Interviewer: The target is a DUF953 domain-containing protein from an unclassified Gemella, possibly just one domain of it: MMQTFEENIKNFLKIISDDAQNKLSTEEGAIVFVGRSSCPFCRKFAPKLKNVVDQLEKNVYFVDSENVFDNNLVSFREKYNIKTVPALLILKNNEVKVVMDSSLSEKEIENFILA

The starting binder is a nanobody, numbered sequentially along its chain: QVQLVESGGGLVQAGGSLRLSCAASGRTSSIYLVGWFRQAPGKERESVAAIGLGSGTAHYADSVKGRFTISRDNSKNTVYLQMNSLKPEDTAVYYCAAADNDYDGGPPTFDYWGQGTQVTVSS

Predicted structure:
Amino acid sequence: MMQTFEENIKNFLKIISDDAQNKLSTEEGAIVFVGRSSCPFCRKFAPKLKNVVDQLEKNVYFVDSENVFDNNLVSFREKYNIKTVPALLILKNNEVKVVMDSSLSEKEIENFILA
Amino acid sequence: QVQLVESGGGLVQAGGSLRLSCAASGRTSSIYLVGWFRQAPGKERESVAAIGLGSGTAHYADSVKGRFTISRDNSKNTVYLQMNSLKPEDTAVYYCAAADNDYDGGPPTFDYWGQGTQVTVSS
């Protein structure tokens, strides 16, 4: 059954970029997904991310890259070198890791989150 | 190219309602986001509301939350702004604008703009 982008991210915690930057500075293991529904690559990536984090029982913070009222979004993306969406970020051992690759398999996404 | 035409502006008493329409034509398949902006005399233009054309996700300025509703009718290539409980400070020229799906930067880049429609709210 094909699901919409919105259905795939419905359990993610929608936040603005200022909150995401705080999570990535203070919450070990925080997972942030940056994307938008109109992006075909985001639509390809979202169901795989959902399956992985559901299995791992982990929360994902979602930053909507089409939110015109997210005033810090440009600075946030520059800080973490987020050039394209979809982007997946995690705070691990006081370091933020970033990947921007919609073609990652579920196993590769899992490895990124757990490594 | 995308052309945007606003309609529905006018004069209304405080507490009243108006519905603005933004009709899109041309290469509309490339746009992913339509926003409403407004500019009052002597002020800078500000964002009011925006809607994702694929997702239907709506975004609002704090000053209009609960009073304005943005919606879309994809079959007509039209986005609406329902403005309720209007206040004199809502008086402005309202513009619709669209962001192209070919660009993926920070905040959306609105490359297509309508000519604007005047909304005047009298006390």
């Amino acid at each position: 059954m094909m699901q919409t982008f919105e259905e795939n991210i419905k359990n993610f915690l929608k936040i603005i970029s200022d909150d995401a930057q705080n999570k990535l500075s203070t919450e070990e293991g925080a997972i942030v997904f940056v994307g938008r529904s109109s992006c075909p690559f985001c639509r390809k990536f979202a169901p795989k991310l959902k399956n992985v984090v559901d299995q791992l029982e982990k929360n994902v913070y979602f930053v909507d890259s089409e939110n015109v009222f997210d005033n810090n979004l440009v600075s946030f993306r520059e800080k973490y070198n987020i050039k394209t969406v979809p982007a997946l970020l995690i705070l691990k051992n006081n370091e933020v890791k970033v990947v921007m690759d919609s073609s990652l398999s579920e196993k590769e996404i899992e490895n990124f989150i757990l490594a | 190219q995308v052309q945007l035409v606003e309609s529905g502006g006018g004069l209304v008493q405080a507490g009243g309602s108006l519905r603005l329409s933004c009709a899109a034509s041309g290469r509309t398949s490339s746009i992913y986001l339509v926003g409403w902006f407004r500019q009052a005399p002597g002020k800078e233009r500000e964002s009011v509301a925006a809607i994702g054309l694929g997702s239907g996700t709506a975004h609002y300025a704090d000053s209009v939350k609960g009073r304005f509703t943005i919606s879309r009718d994809n079959s007509k290539n039209t986005v609406y702004l329902q403005m309720n409980s209007l206040k004199p400070e809502d008086t402005a020229v309202y513009y619709c604008a669209a962001a192209d799906n070919d660009y993926d930067g920070g905040p959306p880049t609105f490359d297509y703009w309508g000519q604007g429609t005047q909304v005047t709210v009298s006390s």

How does it sit?

Designer: In CDR1, Tyr32 rests against the target's Arg36 and Ser38, and Leu33 against Glu66. In CDR2, Ser55 meets the target's Glu6, while His59 lies on Asn67 and Phe69, the latter also touched by framework residues Ser47 and Ala61. CDR3 contacts the target's Glu66, Val68 and Val74, and its Gly105 backbone hydrogen-bonds to the target's Arg77. All structures and outcomes here are computed predictions, untested by experiment.

Interviewer: Is the first mutation, Gly105Phe, harmful or helpful to the complex?

Designer: Harmful, by prediction. The variant has no reliable placement on the target. Glycine's backbone bond to the target's Arg77 may depend on a loop shape that a bulky residue disturbs.

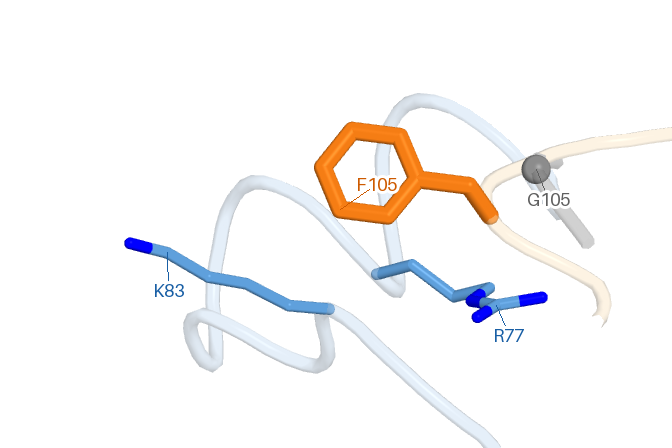
Gly105Phe near Arg77 and Lys83, with the old side chain gray, the new one orange and target residues blue. These views use one predicted model apiece and draw its polar contacts as dashes; the discussion ignores those that don't recur across predictions.

Interviewer: Predict the outcome of Tyr32Phe + Gly105Phe.

Designer: Complex formation is predicted to be disfavoured, again without a trustworthy pose. Tyr32 loses its hydroxyl beside the target's Arg36 and Ser38, but Gly105Phe is harmful alone, so this says little about position 32.

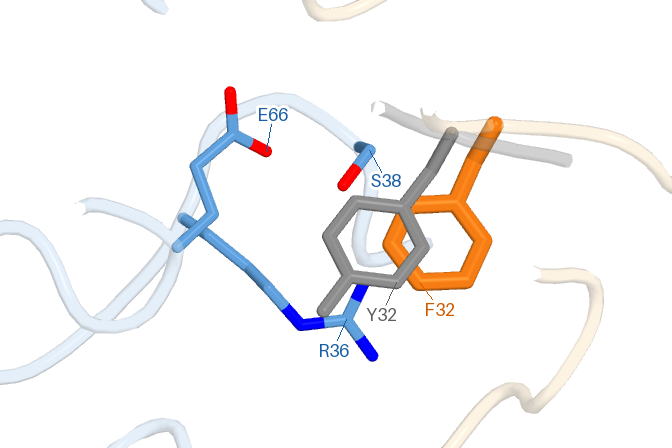
Tyr32Phe with the target's Arg36, Ser38 and Glu66.

Interviewer: Would swapping the baseline for Gly106Tyr improve our hit?

Designer: No, a predicted setback. Gly106 in CDR3 only grazes the target's Ser65 and Arg77, and tyrosine leaves the pose uncertain, so contacts cannot explain the loss.

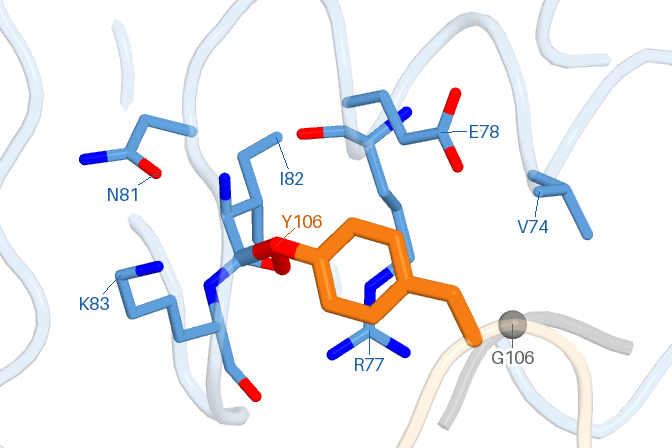
Gly106Tyr among target residues including Val74, Arg77 and Lys83.

Interviewer: Is it true that Gly106Glu would leave binding unaffected?

Designer: No, predicted binding drops. Glutamate could in principle pair with the target's Arg77, but no dependable pose emerges. With both an aromatic and an acid faring worse, the loop may need glycine's flexibility or small size.

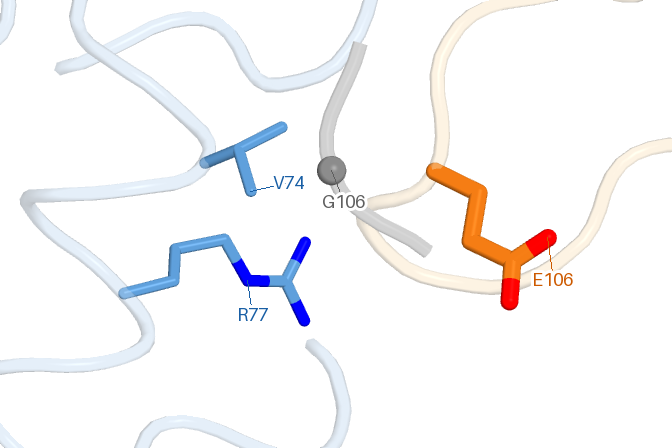
Gly106Glu with the target's Val74 and Arg77.

Interviewer: How's binding affected by Tyr32His + Gly52Leu?

Designer: Negatively, in the prediction. Histidine replaces the ring against the target's Arg36 and Ser38, and leucine adds bulk in CDR2 where glycine brushes the target's Glu66. The pose becomes uncertain, and neither mutation can be singled out.

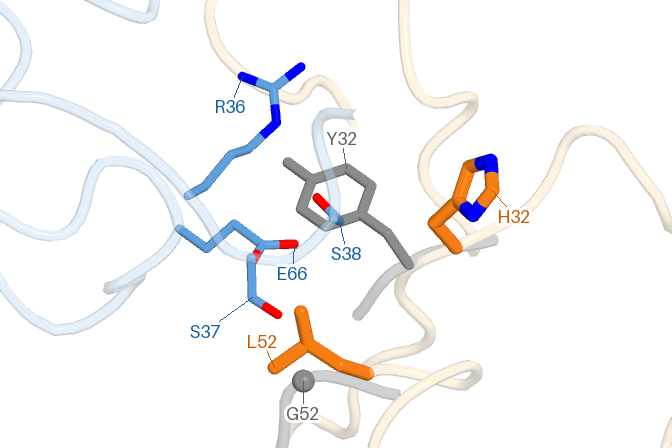
Tyr32His + Gly52Leu with the target's Arg36, Ser37, Ser38 and Glu66.

Interviewer: Is Gly52Phe + Pro108Gly harmful or helpful?

Designer: It is predicted to be harmful, with no convincing placement. Phenylalanine might crowd the target's Glu66, while glycine removes the CDR3 proline that lay against Glu66 and Val68. Either could matter, and the starting design remains the baseline.

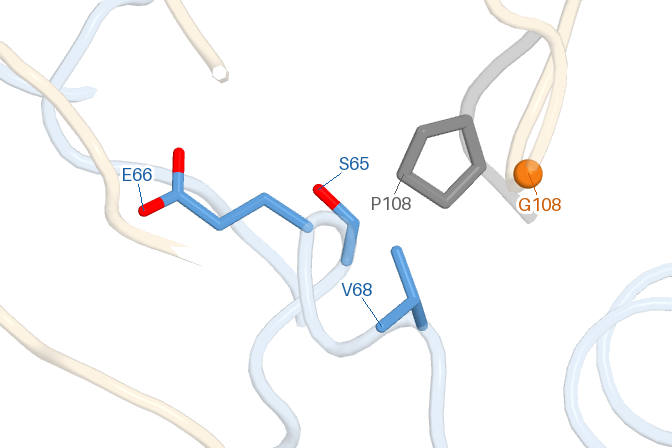
Pro108Gly laid onto the earlier pose, with the target's Ser65, Glu66 and Val68.

Interviewer: What do you predict for Tyr32Phe + Gly54Ile + His59Trp?

Designer: Complex formation is predicted to be favoured, and this becomes the baseline. Phe32 keeps the target's Arg36 and Ser38 and adds Glu66. In CDR2, Ile54 leans on the target's Ser38, where glycine only skimmed Ser37. Trp59 retains the target's Asn67 and Phe69 and extends to Asp64 and Glu66. Broader coverage plausibly helps, though the credit cannot be divided.

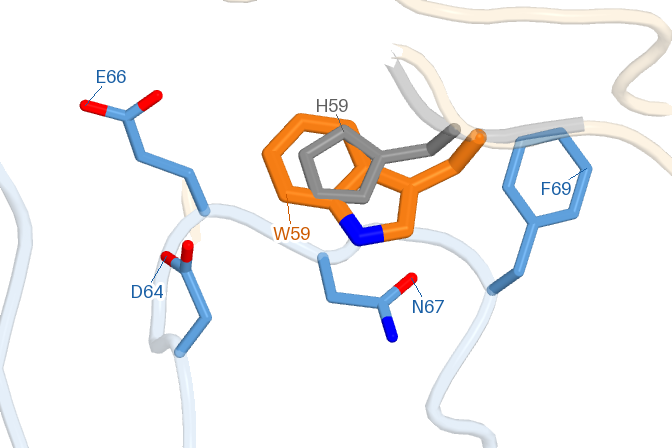
His59Trp with the target's Asp64, Glu66, Asn67 and Phe69.

Interviewer: Would moving to Pro108Val improve our hit?

Designer: Yes, a predicted improvement, and it is carried forward. Like proline in the baseline, valine only brushes the target's Ser65, Glu66 and Val68, though it also nears Arg36. The binder's Asn101 gains a hydrogen bond to that arginine, so releasing proline's constraint may let CDR3 settle better.

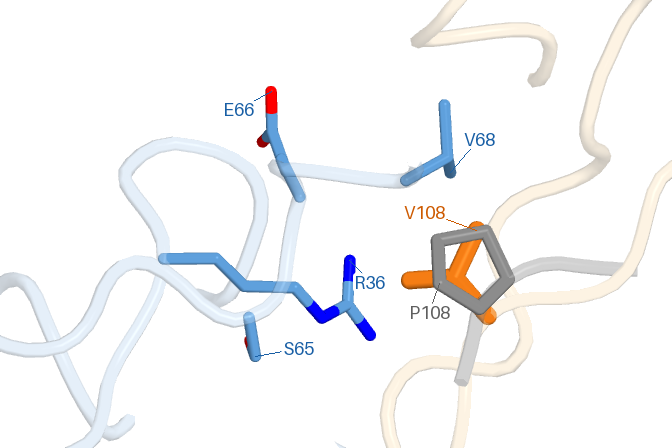
Pro108Val with the target's Arg36, Ser65, Glu66 and Val68.

Interviewer: Is it true that Ile54Leu + Asn101Gln would leave binding unaffected?

Designer: Yes, predicted binding is essentially unaffected, so the baseline stays. Leu54 loosens the contact with the target's Ser38, and Gln101 keeps the bond to Ser38's backbone but loses the one to Arg36. That arginine also loses the binder's Phe32, but gains Val108 and a backbone bond from Gly106, which may compensate.

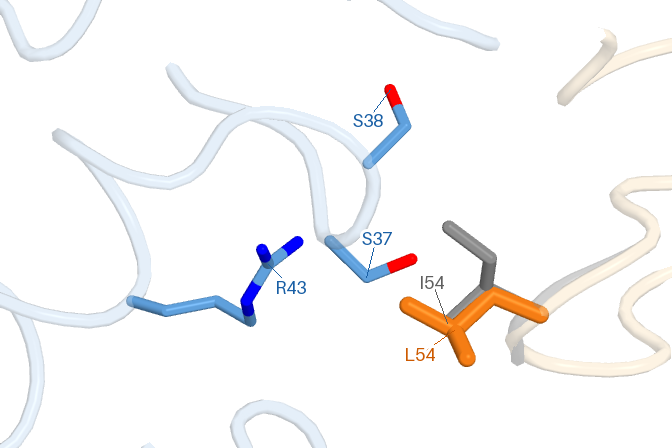
Ile54Leu with the target's Ser37, Ser38 and Arg43.

Interviewer: How's binding affected by Ser55Lys + Trp59Gly + Pro107Tyr?

Designer: Very negatively, by prediction. Lys55 adds a salt bridge to the target's Glu6, and Tyr107 reaches the target's Val74 as well as Arg77. But Gly59 gives up tryptophan's whole patch, apart from a faint touch on the target's Phe69. That loss probably outweighs the additions, though it is not isolated.

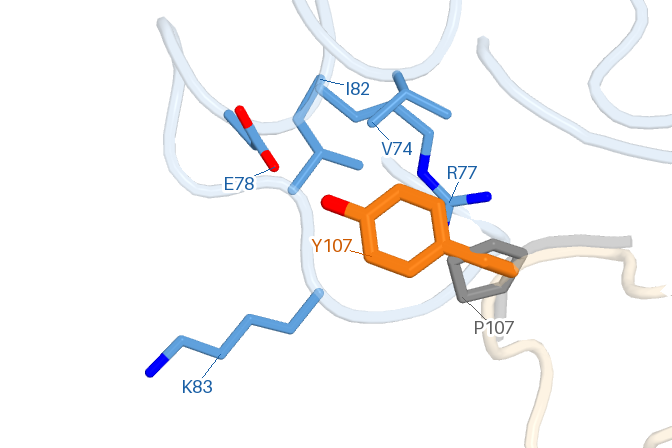
Pro107Tyr among target residues including Val74, Arg77 and Lys83.

Interviewer: Is Trp59Ser + Gly105Leu harmful or helpful?

Designer: Strongly harmful, as modelled. Ser59 holds only the target's Phe69. Leu105 meets the target's Phe41 but loses glycine's backbone bonds to Arg77 and Val85, and the binder's Asp102 loses its salt bridge to the target's Arg36. Both mutations are plausible causes.

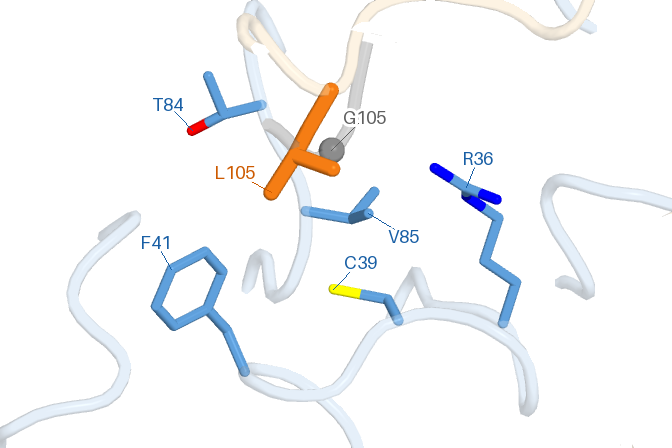
Gly105Leu among target residues including Arg36, Phe41 and Val85.

Interviewer: Predict the outcome of Tyr103His + Phe110Tyr.

Designer: Complex formation is predicted to be favoured, making this the baseline. Yet both CDR3 positions touch less: His103 leaves the target's Pro40 and just grazes Phe41, and Tyr110 eases off the target's Val68. The binder's Val108 now sits against Val68, but the contacts do not clearly explain the gain.

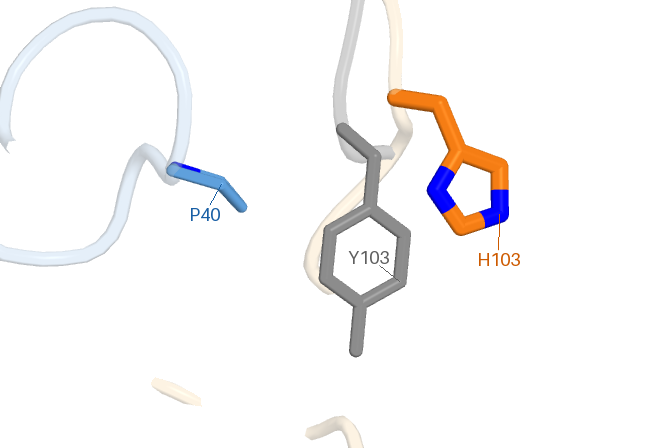
Tyr103His with the target's Pro40.

Interviewer: Would swapping the baseline for Phe32His improve our hit?

Designer: Yes, a predicted improvement, and it is kept. Phenylalanine simply rested on the target's Ser38 and Glu66. Histidine hydrogen-bonds to both and also contacts Arg36, so a compact polar ring seems to suit this polar site. The binder's Trp59 gains a hydrogen bond to the target's Asn67 too. In hindsight, Gly52Leu looks the likelier problem in the earlier Tyr32His trial, although the background differed.

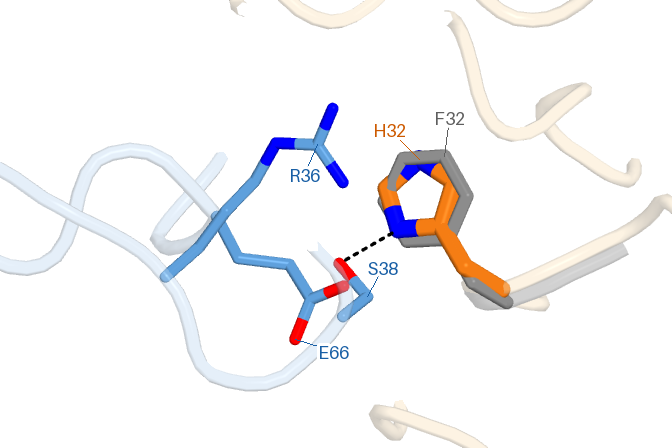
Phe32His with the target's Arg36, Ser38 and Glu66.

Interviewer: Is it true that His32Tyr + Gly52Asn + Asp104Pro would leave binding unaffected?

Designer: No, predicted binding drops sharply. Tyr32 trades hydrogen bonds to the target's Ser38 and Glu66 for one to Arg36. Asn52 bonds to the target's Ser37 and Glu66, and Pro104 meets its Arg36, Cys39 and Pro40. Meanwhile the binder's Leu33, Ile54 and Trp59 lose the target's Val68, Ser38 and Asp64, respectively. The new contacts may come at the cost of the established fit.

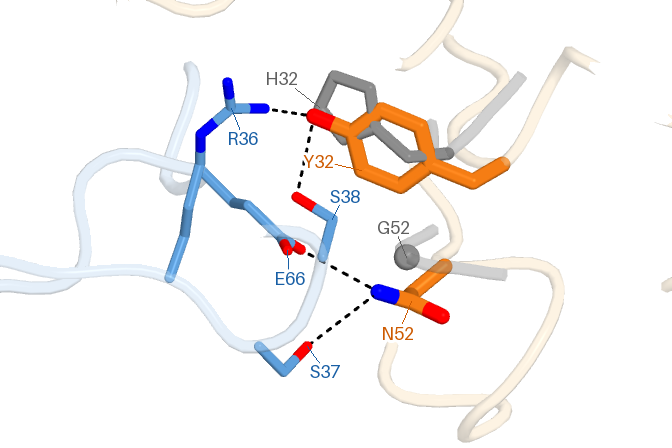
His32Tyr + Gly52Asn with the target's Arg36, Ser37, Ser38 and Glu66.

Interviewer: How's binding affected by Trp59His?

Designer: Negatively, in the prediction. Histidine hydrogen-bonds to the target's Glu66 instead of Asn67 and no longer reaches Asp64. The binder's Asn101 also loses its bonds to the target's Arg36 and Ser38. This single mutation shows that tryptophan matters, perhaps because its larger ring steadies the whole interface.

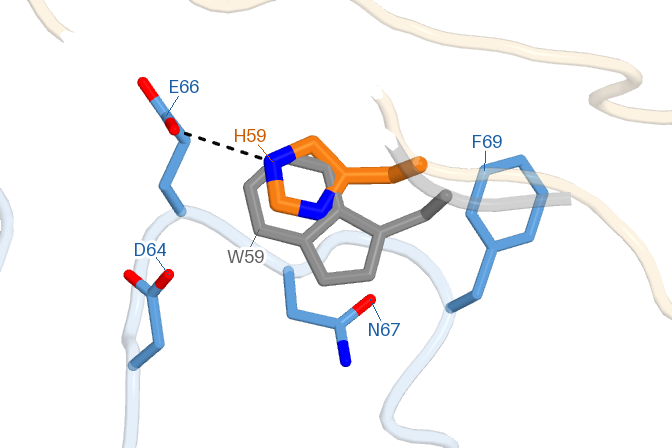
Trp59His with the target's Asp64, Glu66, Asn67 and Phe69.

Interviewer: Is Asp104Leu harmful or helpful?

Designer: Neither; it is predicted to be roughly neutral, and the baseline holds. This CDR3 aspartate hardly meets the target's Thr84 and Val85. Leucine rests on the target's Phe41 and makes a backbone bond to Arg36, with no evident net benefit.

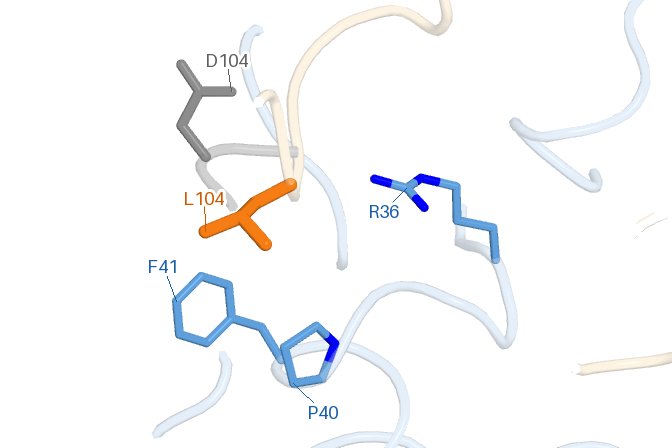
Asp104Leu with the target's Arg36, Pro40 and Phe41, the old binder laid onto the new pose.

Interviewer: What do you predict for Ile54Ser + Trp59His + His103Pro?

Designer: Complex formation is predicted to be strongly disfavoured. Ser54 leaves the target's Ser38 to bond with Ser37, and His59 bonds to the target's Glu66 and Asn67 but loses Asp64. Pro103 makes only faint contact, while the binder's Gly105 loses its backbone bond to the target's Val85. Trp59His alone costs less, suggesting that one or both other mutations add to the loss.

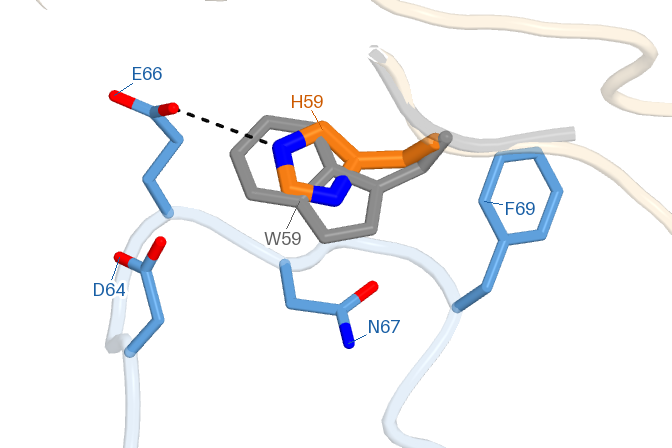
Trp59His in the triple variant, with the target's Asp64, Glu66, Asn67 and Phe69.

Interviewer: Which design is best overall?

Designer: The one carrying Tyr32His + Gly54Ile + His59Trp + Tyr103His + Pro108Val + Phe110Tyr. It is predicted to be far better than the start, with a confidently modelled interface: QVQLVESGGGLVQAGGSLRLSCAASGRTSSIHLVGWFRQAPGKERESVAAIGLISGTAWYADSVKGRFTISRDNSKNTVYLQMNSLKPEDTAVYYCAAADNDHDGGPVTYDYWGQGTQVTVSS

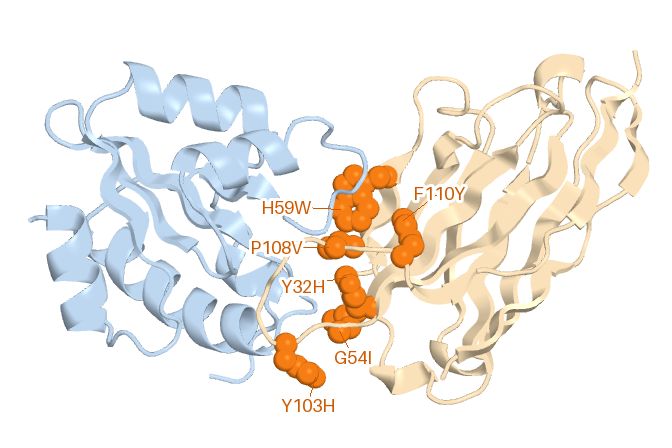
The final complex, with the target pale blue, the binder pale orange and side chains that differ from the start as orange spheres.

Interviewer: What does this target want from a binder?

Designer: The predictions favour tryptophan at binder position 59, spanning the target's Asp64, Glu66, Asn67 and Phe69, and histidine at 32, hydrogen-bonding to the target's Ser38 and Glu66. In CDR3, they favour valine at 108 near the target's Val68, and glycine at 105, whose backbone bonds to the target's Arg77 and Val85. The binder's Asn101 supplies polar contacts to the target's Arg36 and Ser38. A branched aliphatic residue at 54, His103 and Tyr110 all fit, but none is tested alone.

The predictions argue against shrinking Trp59 or replacing Gly105 or Gly106. Every variant that replaces Gly52 also fares worse, though always alongside other mutations. Extra hydrogen bonds or a salt bridge do not appear to make up for disturbing the existing fit.